Student: The target is the bacterial phosphocarrier protein HPr: MSEISQTVKITYESGLHARASTEFVRLAQRFEAEIKVSRSDGIGVDGKSIIAVMTLGAQLGDEIVIETVGSDAAEALEALIQLVRLDFHGV

The starting binder is this nanobody: EVQLVESGGGVVQPGGSLRLSCAASGFTISKYVLYWYRQAAGIERELIASIISKDIRLYVDSVKGRFTISRDNSENTMYLQMNSLRAEDTGLYYCTAKKPSRSGVGTDEGAYWGQGTLVTVSS

Folding the sequences together gives this model.
């Protein structure tokens, strides 16, 4: 098992609003890894909880840190970073 | 020696289709994260599609529903099927491949790049 993290900037105009948070969590739930998400100096929240992710309040231009732990941690991190880079499919 | 070679670009009318190929040599694409980028004149290169583990395929909104990324591991080749092409799809299309690693996950650091194939959509 390995613990890894990566920082990614929100480029989606609407930020991490309800629809974007839902897409994030739906993707996160496909992985067994534990997933934590934080703003750059904040406390990490459960990346598999829609309410927790929405509570981050991340907006366009903000950075978030995604941390993953578990047997598929690298795969989970890759998928979630790519979802953010692709603006949550424009939801 | 590592190479990615794109092909299949060309001139097509709006509404048309093209299929881009990206043939890899020197490594096995099945163990890599695969991306397509495009670059229009005067604009920064943009990520438009990726294919990752668990057959997860992600697309930028402007191409979703029109473009399909795929790979054929037996031919060591990745593809981009482009349908319903529009003038704004004109640009240089690059394929990239990145070996999974513990550092720079989700970025294009250390990725292999092709030289690009030109797609022109004009009436």
């Amino acid at each position: 098992m390995s613990e890894i993290s990566q920082t990614v900037k929100i480029t989606y105009e609407s930020g991490l609003h309800a629809r974007a948070s839902t897409e994030f969590v739906r993707l996160a739930q496909r992985f067994e890894a534990e997933i934590k998400v934080s703003r750059s100096d904040g406390i990490g929240v459960d990346g598999k909880s829609i309410i927790a992710v929405m509570t981050l309040g991340a907006q366009l231009g903000d950075e978030i840190v995604i941390e993953t732990v578990g047997s598929d941690a690298a795969e989970a991190l890759e998928a979630l970073i790519q979802l953010v880079r692709l603006d949550f499919h424009g939801v | 020696e590592v190479q990615l070679v794109e092909s299949g670009g060309g001139v097509v009318q709006p509404g048309g289709s093209l299929r881009l190929s990206c043939a890899a040599s020197g490594f096995t694409i099945s163990k890599y994260v695969l991306y397509w980028y495009r670059q229009a004149a005067g604009i920064e290169r943009e990520l438009i599609a990726s294919i990752i583990s668990k057959d997860i395929r992600l697309y930028v909104d402007s191409v979703k529903g029109r473009f399909t990324i795929s790979r054929d591991n037996s031919e060591n080749t990745m593809y981009l099927q482009m349908n319903s092409l529009r003038a704004e799809d004109t640009g240089l299309y690059y394929c990239t491949a990145k070996k999974p690693s513990r550092s720079g996950v989700g970025t294009d650091e250390g990725a292999y790049w092709g030289q690009g194939t030109l797609v022109t959509v004009s009436s």

Where do they meet?

Tutor: Mainly along the target's helix from Ala74 to Leu86, flanked by its Leu27, Arg30 and Phe31 and by its N-terminal residues. The binder's CDR2 loop covers the helix and the Phe31 side, CDR3 reaches toward the N-terminus, and framework residues add contacts. Numbering is sequential along each chain, not by an antibody scheme. Every structure and binding outcome here is computed rather than measured.

Student: Claim: mutating the binder's serine 101 to threonine makes it bind better. Agree or disagree?

Tutor: Agree, it is predicted to bind better, and the mutation is kept. This CDR3 serine has no steady target contact, while threonine grazes the target's Ala74. The binder's Val105 also gains packing on Ala74, and its Val33 leaves the target's Glu78. The added methyl group may help by settling the loop.

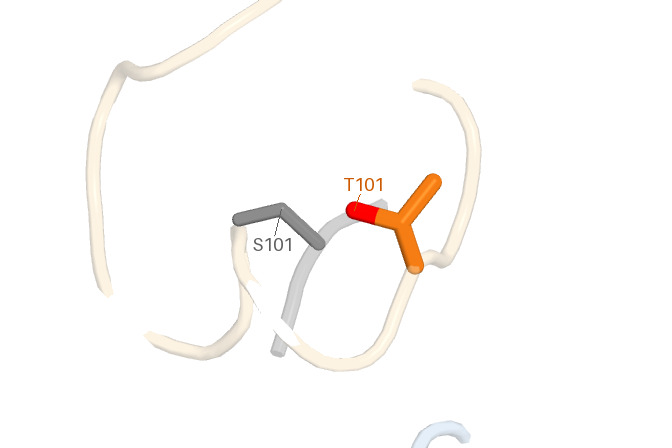
Serine 101 to threonine, with the old side chain gray and the new one orange; target residues, blue in close-ups, are too distant to appear here. Dashes in these pictures mark polar contacts in a single prediction; the discussion ignores those that don't recur across predictions.

Student: Is isoleucine 56 to leucine predicted to improve on the best design so far?

Tutor: No, it is a large step backward. In CDR2, isoleucine rests against the target's Leu27 and Arg30; with leucine, no reliable binding arrangement emerges. The two are equally large, so the position of the branch probably matters.

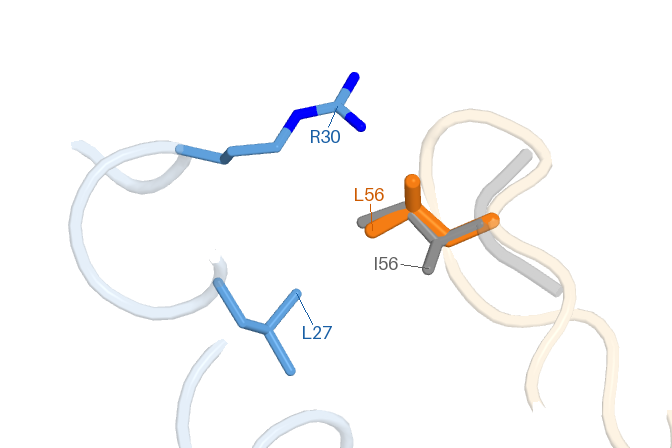
Isoleucine 56 to leucine, overlaid on the earlier pose beside target Leu27 and Arg30.

Student: Classify lysine 98 to glutamate as affinity-enhancing, affinity-reducing or neutral.

Tutor: Strongly affinity-reducing, by prediction. This CDR3 lysine forms a salt bridge with the target's Glu78, and the variant has no convincing placement. Reversing the charge likely turns attraction into repulsion.

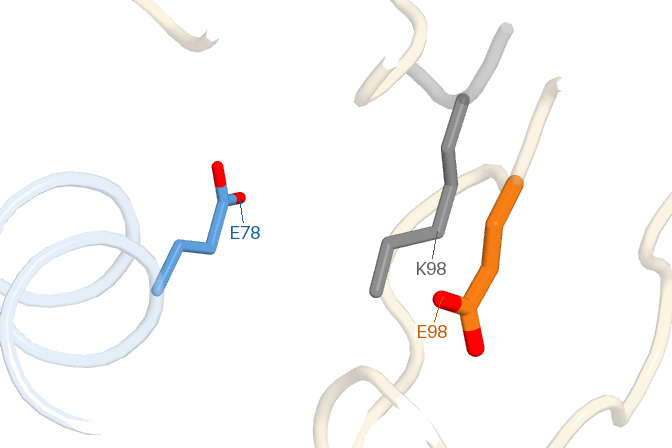
Lysine 98 to glutamate, with target Glu78.

Student: Would adopting leucine 58 to phenylalanine plus glycine 104 to tyrosine improve our binder?

Tutor: No, it is a predicted setback. Leu58 in CDR2 lies against the target's Gln82, Leu83, Leu86 and His89; phenylalanine trades His89 for Leu27 and Ala79. In CDR3, tyrosine loses glycine's faint contact with target Glu78. Elsewhere, hydrogen bonds to target Gln82 and Arg30 appear and one to Gln6 disappears. Neither mutation can be blamed alone.

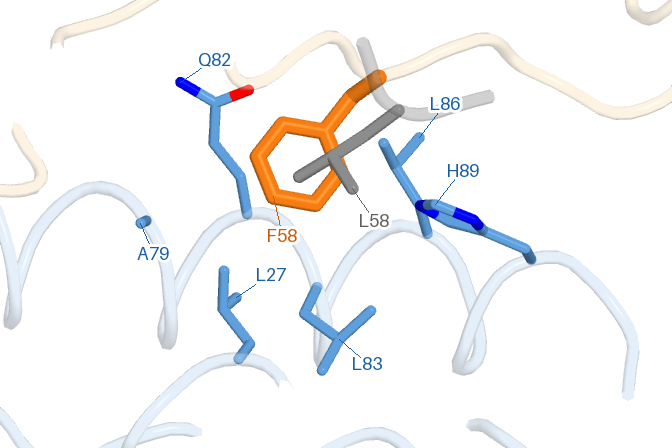
Leucine 58 to phenylalanine, with target residues including Leu27, Ala79 and Leu83.

Student: Statement: valine 33 to asparagine with glycine 106 to phenylalanine would impair recognition. True?

Tutor: True, predicted recognition is severely impaired. Val33 in CDR1 has no steady contact in the best design so far, but the backbone of Gly106 in CDR3 hydrogen-bonds to the target's Glu78 and Arg85. The variant yields no dependable complex, and either mutation could be responsible.

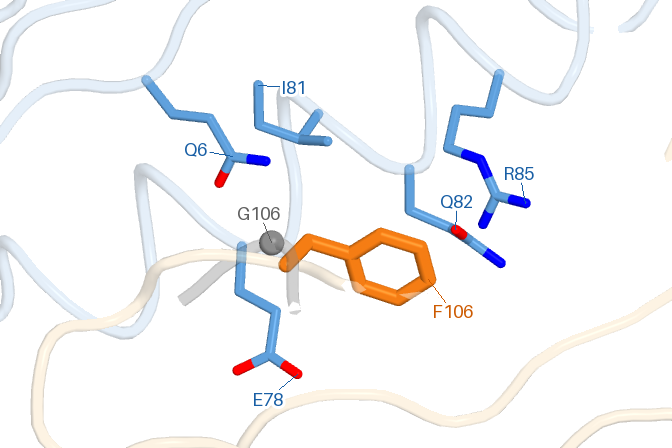
Glycine 106 to phenylalanine, near target Glu78, Ile81 and Arg85.

Student: Does leucine 58 to arginine tend to improve or spoil binding?

Tutor: It is predicted to spoil it badly. Leucine's packing around the target's Leu83 and Leu86 gives way to an uncertain placement of the binder. A long, charged side chain probably suits this largely nonpolar patch poorly.

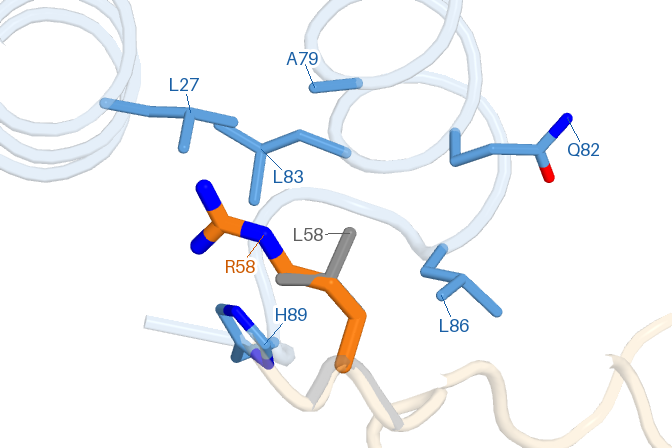
Leucine 58 to arginine, overlaid on the earlier pose near target Gln82, Leu83 and Leu86.

Student: Claim: leucine 58 to phenylalanine with lysine 98 to glutamate beats the best design so far. Agree or disagree?

Tutor: Disagree; it is predicted to bind far worse. Both the leucine against the target's helix and the lysine paired with its Glu78 are replaced, and no credible pose remains. The charge reversal is very damaging alone, and phenylalanine does not rescue it.

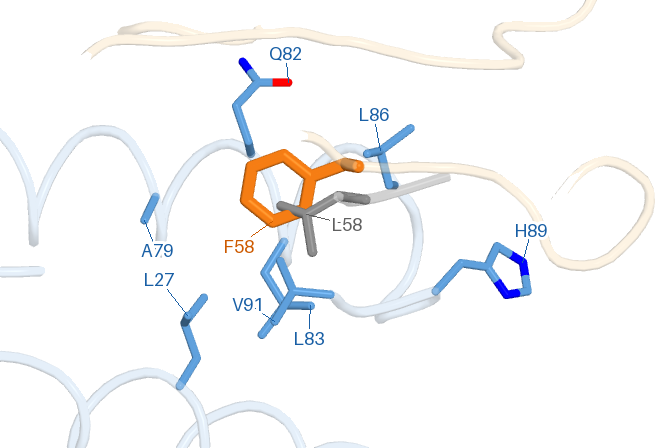
Leucine 58 to phenylalanine, near target Leu83, Leu86, His89 and Val91.

Student: Is threonine 107 to arginine predicted to be an improvement?

Tutor: No, a major step backward. This CDR3 threonine only brushes the target's Gln6, yet with arginine the binder finds no clear placement. Crowding, or repulsion from the target's nearby Arg85, is possible, but the contacts do not settle it.

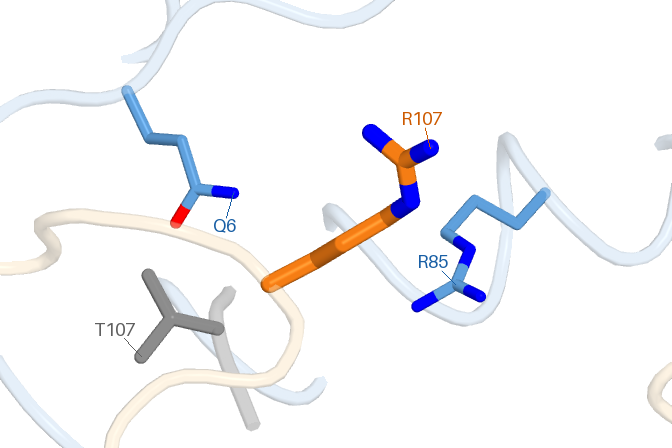
Threonine 107 to arginine, with target Gln6 and Arg85.

Student: How would you classify the effect of lysine 54 to glutamate on affinity?

Tutor: Sharply affinity-reducing in the prediction. This CDR2 lysine leans on the target's Arg30 and Phe31, and the variant has no trustworthy pose. Glutamate might seem a good partner for Arg30, but the site also carries Glu75 and Glu78, which may disfavor added negative charge.

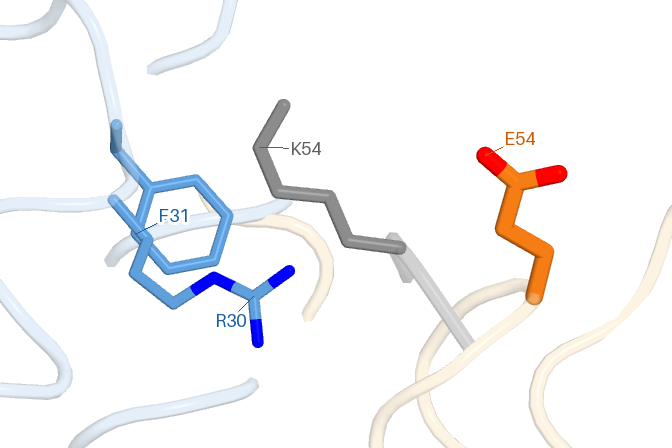
Lysine 54 to glutamate, overlaid on the earlier pose beside target Arg30 and Phe31.

Student: Would switching to the threonine 107 to aspartate variant improve our binder?

Tutor: No, a large setback is predicted. Threonine's light touch on target Gln6 gives way to an unresolved complex. Since both charges fare badly here, threonine may be supporting the loop's shape.

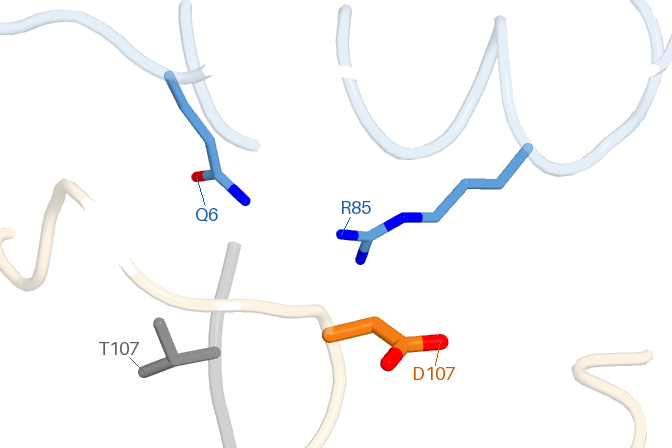
Threonine 107 to aspartate, with target Gln6 and Arg85.

Student: Statement: isoleucine 52 to phenylalanine with lysine 54 to aspartate would impair recognition. True?

Tutor: True, modelled recognition suffers greatly. In CDR2, Ile52 sits on the target's Ala79 and Lys54 on its Arg30 and Phe31; the variant cannot be placed with confidence. This fits a dislike of acids at position 54, though the bulky ring could also contribute.

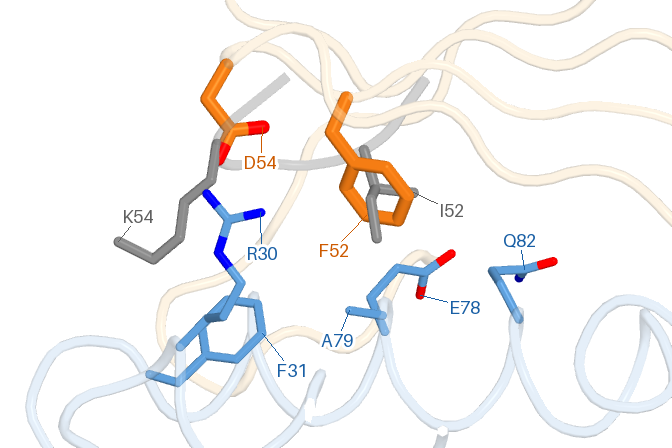
Isoleucine 52 to phenylalanine and lysine 54 to aspartate, overlaid on the earlier pose near target Arg30, Phe31 and Ala79.

Student: Does proline 100 to leucine tend to improve or spoil binding?

Tutor: It improves predicted binding and is carried forward. This CDR3 proline just skims the target's Glu75, whereas leucine lies against Ala74, Glu75 and Glu78. Its longer reach plausibly covers the alanine and the glutamates' carbon stems. The binder's Ile52 and Leu58 also gain helix contacts, although its Lys54 leaves target Arg30 and Phe31.

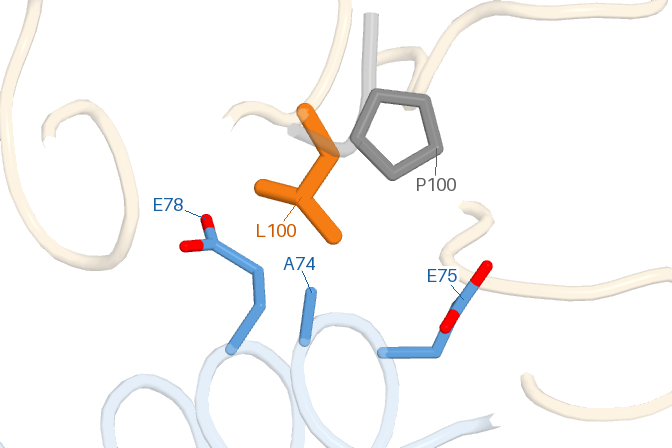
Proline 100 to leucine, with target Ala74, Glu75 and Glu78.

Student: Claim: leucine 58 to threonine binds better than the best design so far. Agree or disagree?

Tutor: Disagree; computed binding is far worse. Leucine now packs against the target's Ala79 and Gln82, while threonine makes only glancing contact with Leu86 and His89. It is probably too short and polar to fill the space.

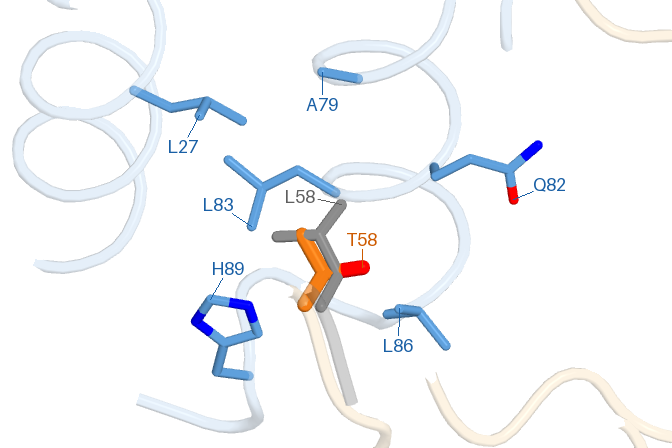
Leucine 58 to threonine, near target Ala79, Gln82, Leu86 and His89.

Student: Is glycine 106 to asparagine predicted to be an improvement?

Tutor: No, a big step backward. Glycine's backbone hydrogen bonds to the target's Glu78 and Arg85 vanish, and asparagine makes no lasting contact. The salt bridge from binder Lys98 to Glu78 goes too, suggesting that the disturbance spreads beyond one residue.

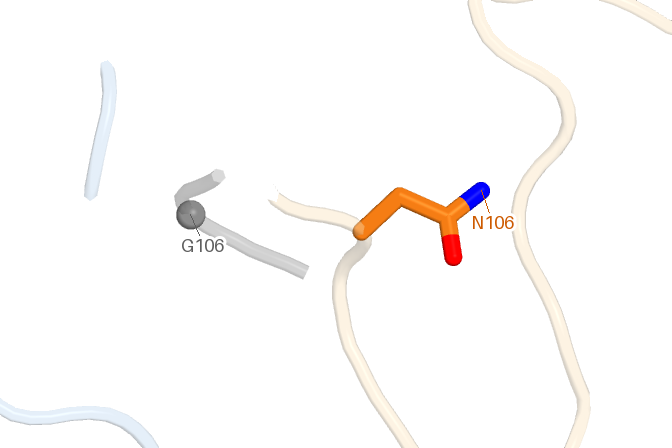
Glycine 106 to asparagine, with the old binder overlaid on the new pose and no target residue close enough to draw.

Student: Classify glycine 104 to asparagine with glycine 106 to tyrosine: enhancing, reducing or neutral?

Tutor: Neutral for predicted affinity, so the pair is not kept. Asn104 grazes the target's Glu78, where glycine now has no steady contact. Tyr106 retains the backbone bond to Glu78 and exchanges the one to target Arg85 for packing on Ile81 and Arg85. Elsewhere, a hydrogen bond to target Gln82 forms while those to His89 and Gln6 break, so gains and losses may cancel.

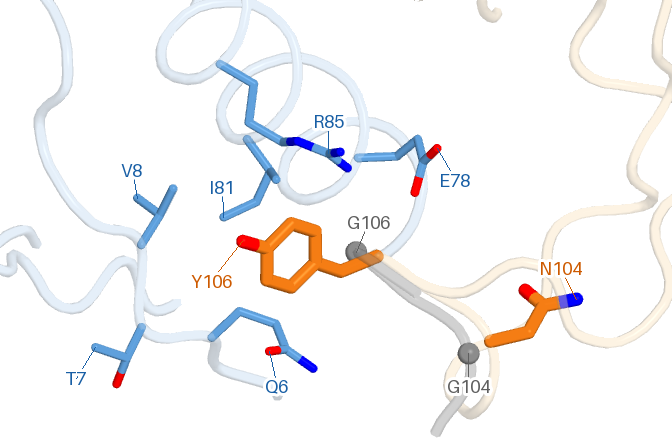
Glycine 104 to asparagine and glycine 106 to tyrosine, near target Gln6, Glu78, Ile81 and Arg85.

Student: Would adopting glycine 104 to asparagine plus aspartate 108 to leucine improve our binder?

Tutor: Yes, it is a predicted improvement, and both mutations stay. Asn104 again adds a light touch on the target's Glu78, and binder Ser50 gains a hydrogen bond to target Gln82. Position 108 in CDR3 has no steady target contact before or after. Removing a negative charge or reshaping the loop may help, but neither mutation is tested alone.

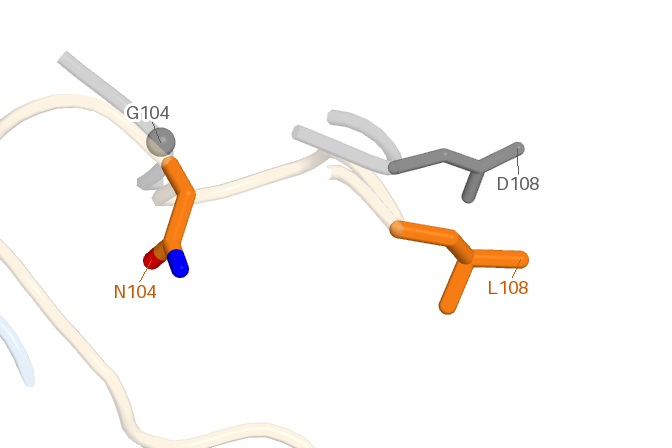
Glycine 104 to asparagine and aspartate 108 to leucine, with no target residue close enough to draw.

Student: Statement: leucine 100 to asparagine with valine 105 to alanine would impair recognition. True?

Tutor: Not true; predicted recognition stays about steady, and the best design so far stands. Asn100 still packs against the target's Glu78, and a hydrogen bond to the Ala74 backbone replaces leucine's other contacts. Ala105 keeps target Ala74 and Leu77 but loses Glu78 and the backbone bond to Gln6. The new bond and renewed packing by binder Lys54 may compensate.

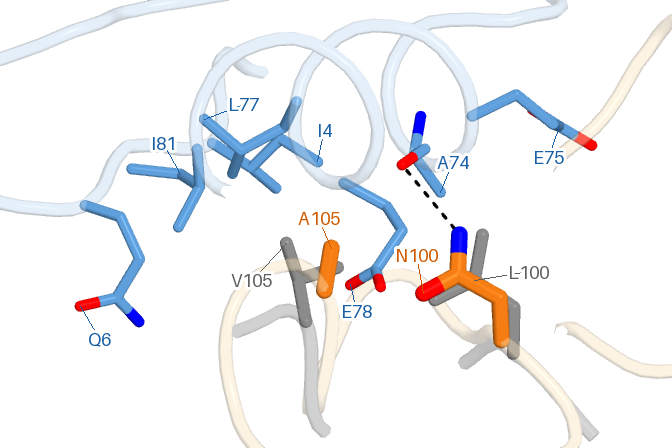
Leucine 100 to asparagine and valine 105 to alanine, near target Ala74, Leu77 and Glu78.

Student: Does glycine 106 to tyrosine, as a single mutation, tend to improve or spoil binding?

Tutor: It is predicted to spoil it. Tyrosine keeps the backbone bond to the target's Glu78 and lies against Ile81, Gln82 and Arg85, but glycine's bond to Arg85 is lost, as are bonds elsewhere to target His89 and Gln6. With Asn104 and Leu108 already in the binder, the extra packing apparently does not repay those losses.

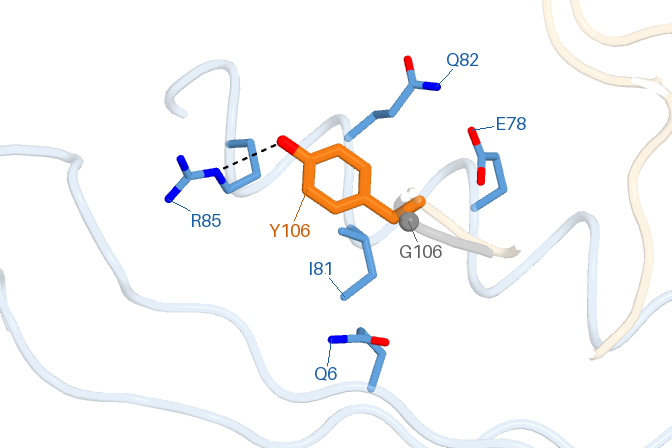
Glycine 106 to tyrosine, near target Glu78, Ile81, Gln82 and Arg85.

Student: Claim: leucine 58 to isoleucine beats the best design so far. Agree or disagree?

Tutor: Disagree; predicted binding is about equal, so leucine stays. Isoleucine keeps contact with the target's Ala79 and Gln82 while losing Leu83. Similar size and nonpolar character seem sufficient here.

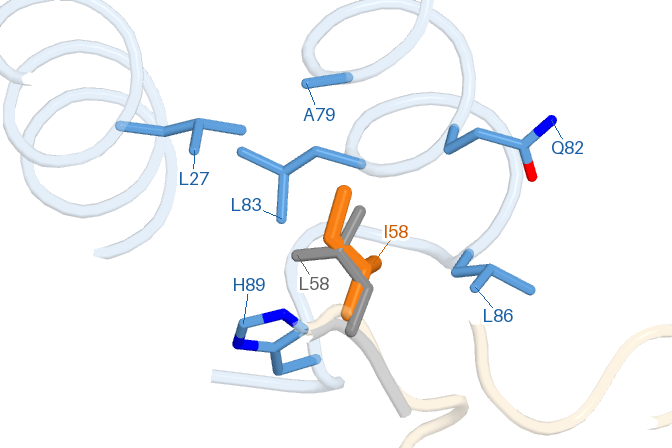
Leucine 58 to isoleucine, near target Ala79, Gln82 and Leu83.

Student: Which design is best overall?

Tutor: The one combining proline 100 to leucine, serine 101 to threonine, glycine 104 to asparagine and aspartate 108 to leucine, all in CDR3. It is predicted to bind far better than the start, with moderate confidence in the modelled interface. Its sequence is: EVQLVESGGGVVQPGGSLRLSCAASGFTISKYVLYWYRQAAGIERELIASIISKDIRLYVDSVKGRFTISRDNSENTMYLQMNSLRAEDTGLYYCTAKKLTRSNVGTLEGAYWGQGTLVTVSS

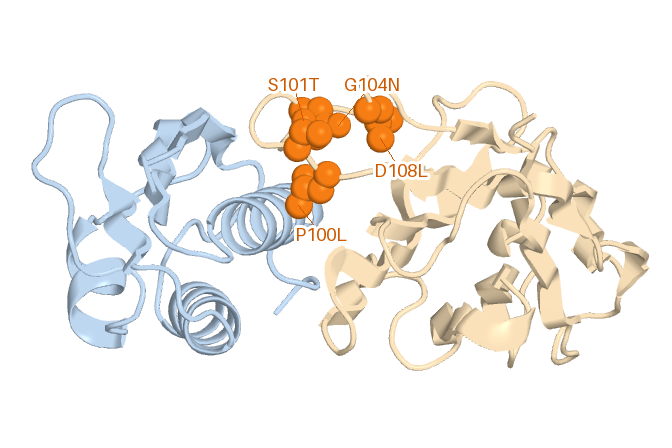
The whole final complex, with the target pale blue, the binder pale orange and side chains that differ from the start as orange spheres.

Student: What does this target want from a binder?

Tutor: The predictions favor surrounding the target's Glu78 with a salt bridge from binder Lys98 and hydrogen bonds from binder Tyr35 and the Gly106 backbone. Glycine is the safest choice at 106, where it also bonds to target Arg85. Binder Leu100 and Val105 cover the helix around target Ala74, although asparagine and alanine together serve about as well. Thr101 and the pairing of Asn104 with Leu108 are favored in the binder despite little direct contact.

In CDR2, the predictions favor branched nonpolar side chains: Ile52 on the helix, Ile56 against the target's Leu27, Arg30 and Phe31, and leucine or isoleucine at 58. They disfavor acids at binder positions 54 and 98, leucine at 56, arginine or threonine at 58, asparagine at 106, and arginine or aspartate at 107. No variant that adds an aromatic ring improves predicted binding, even when the ring touches more of the target.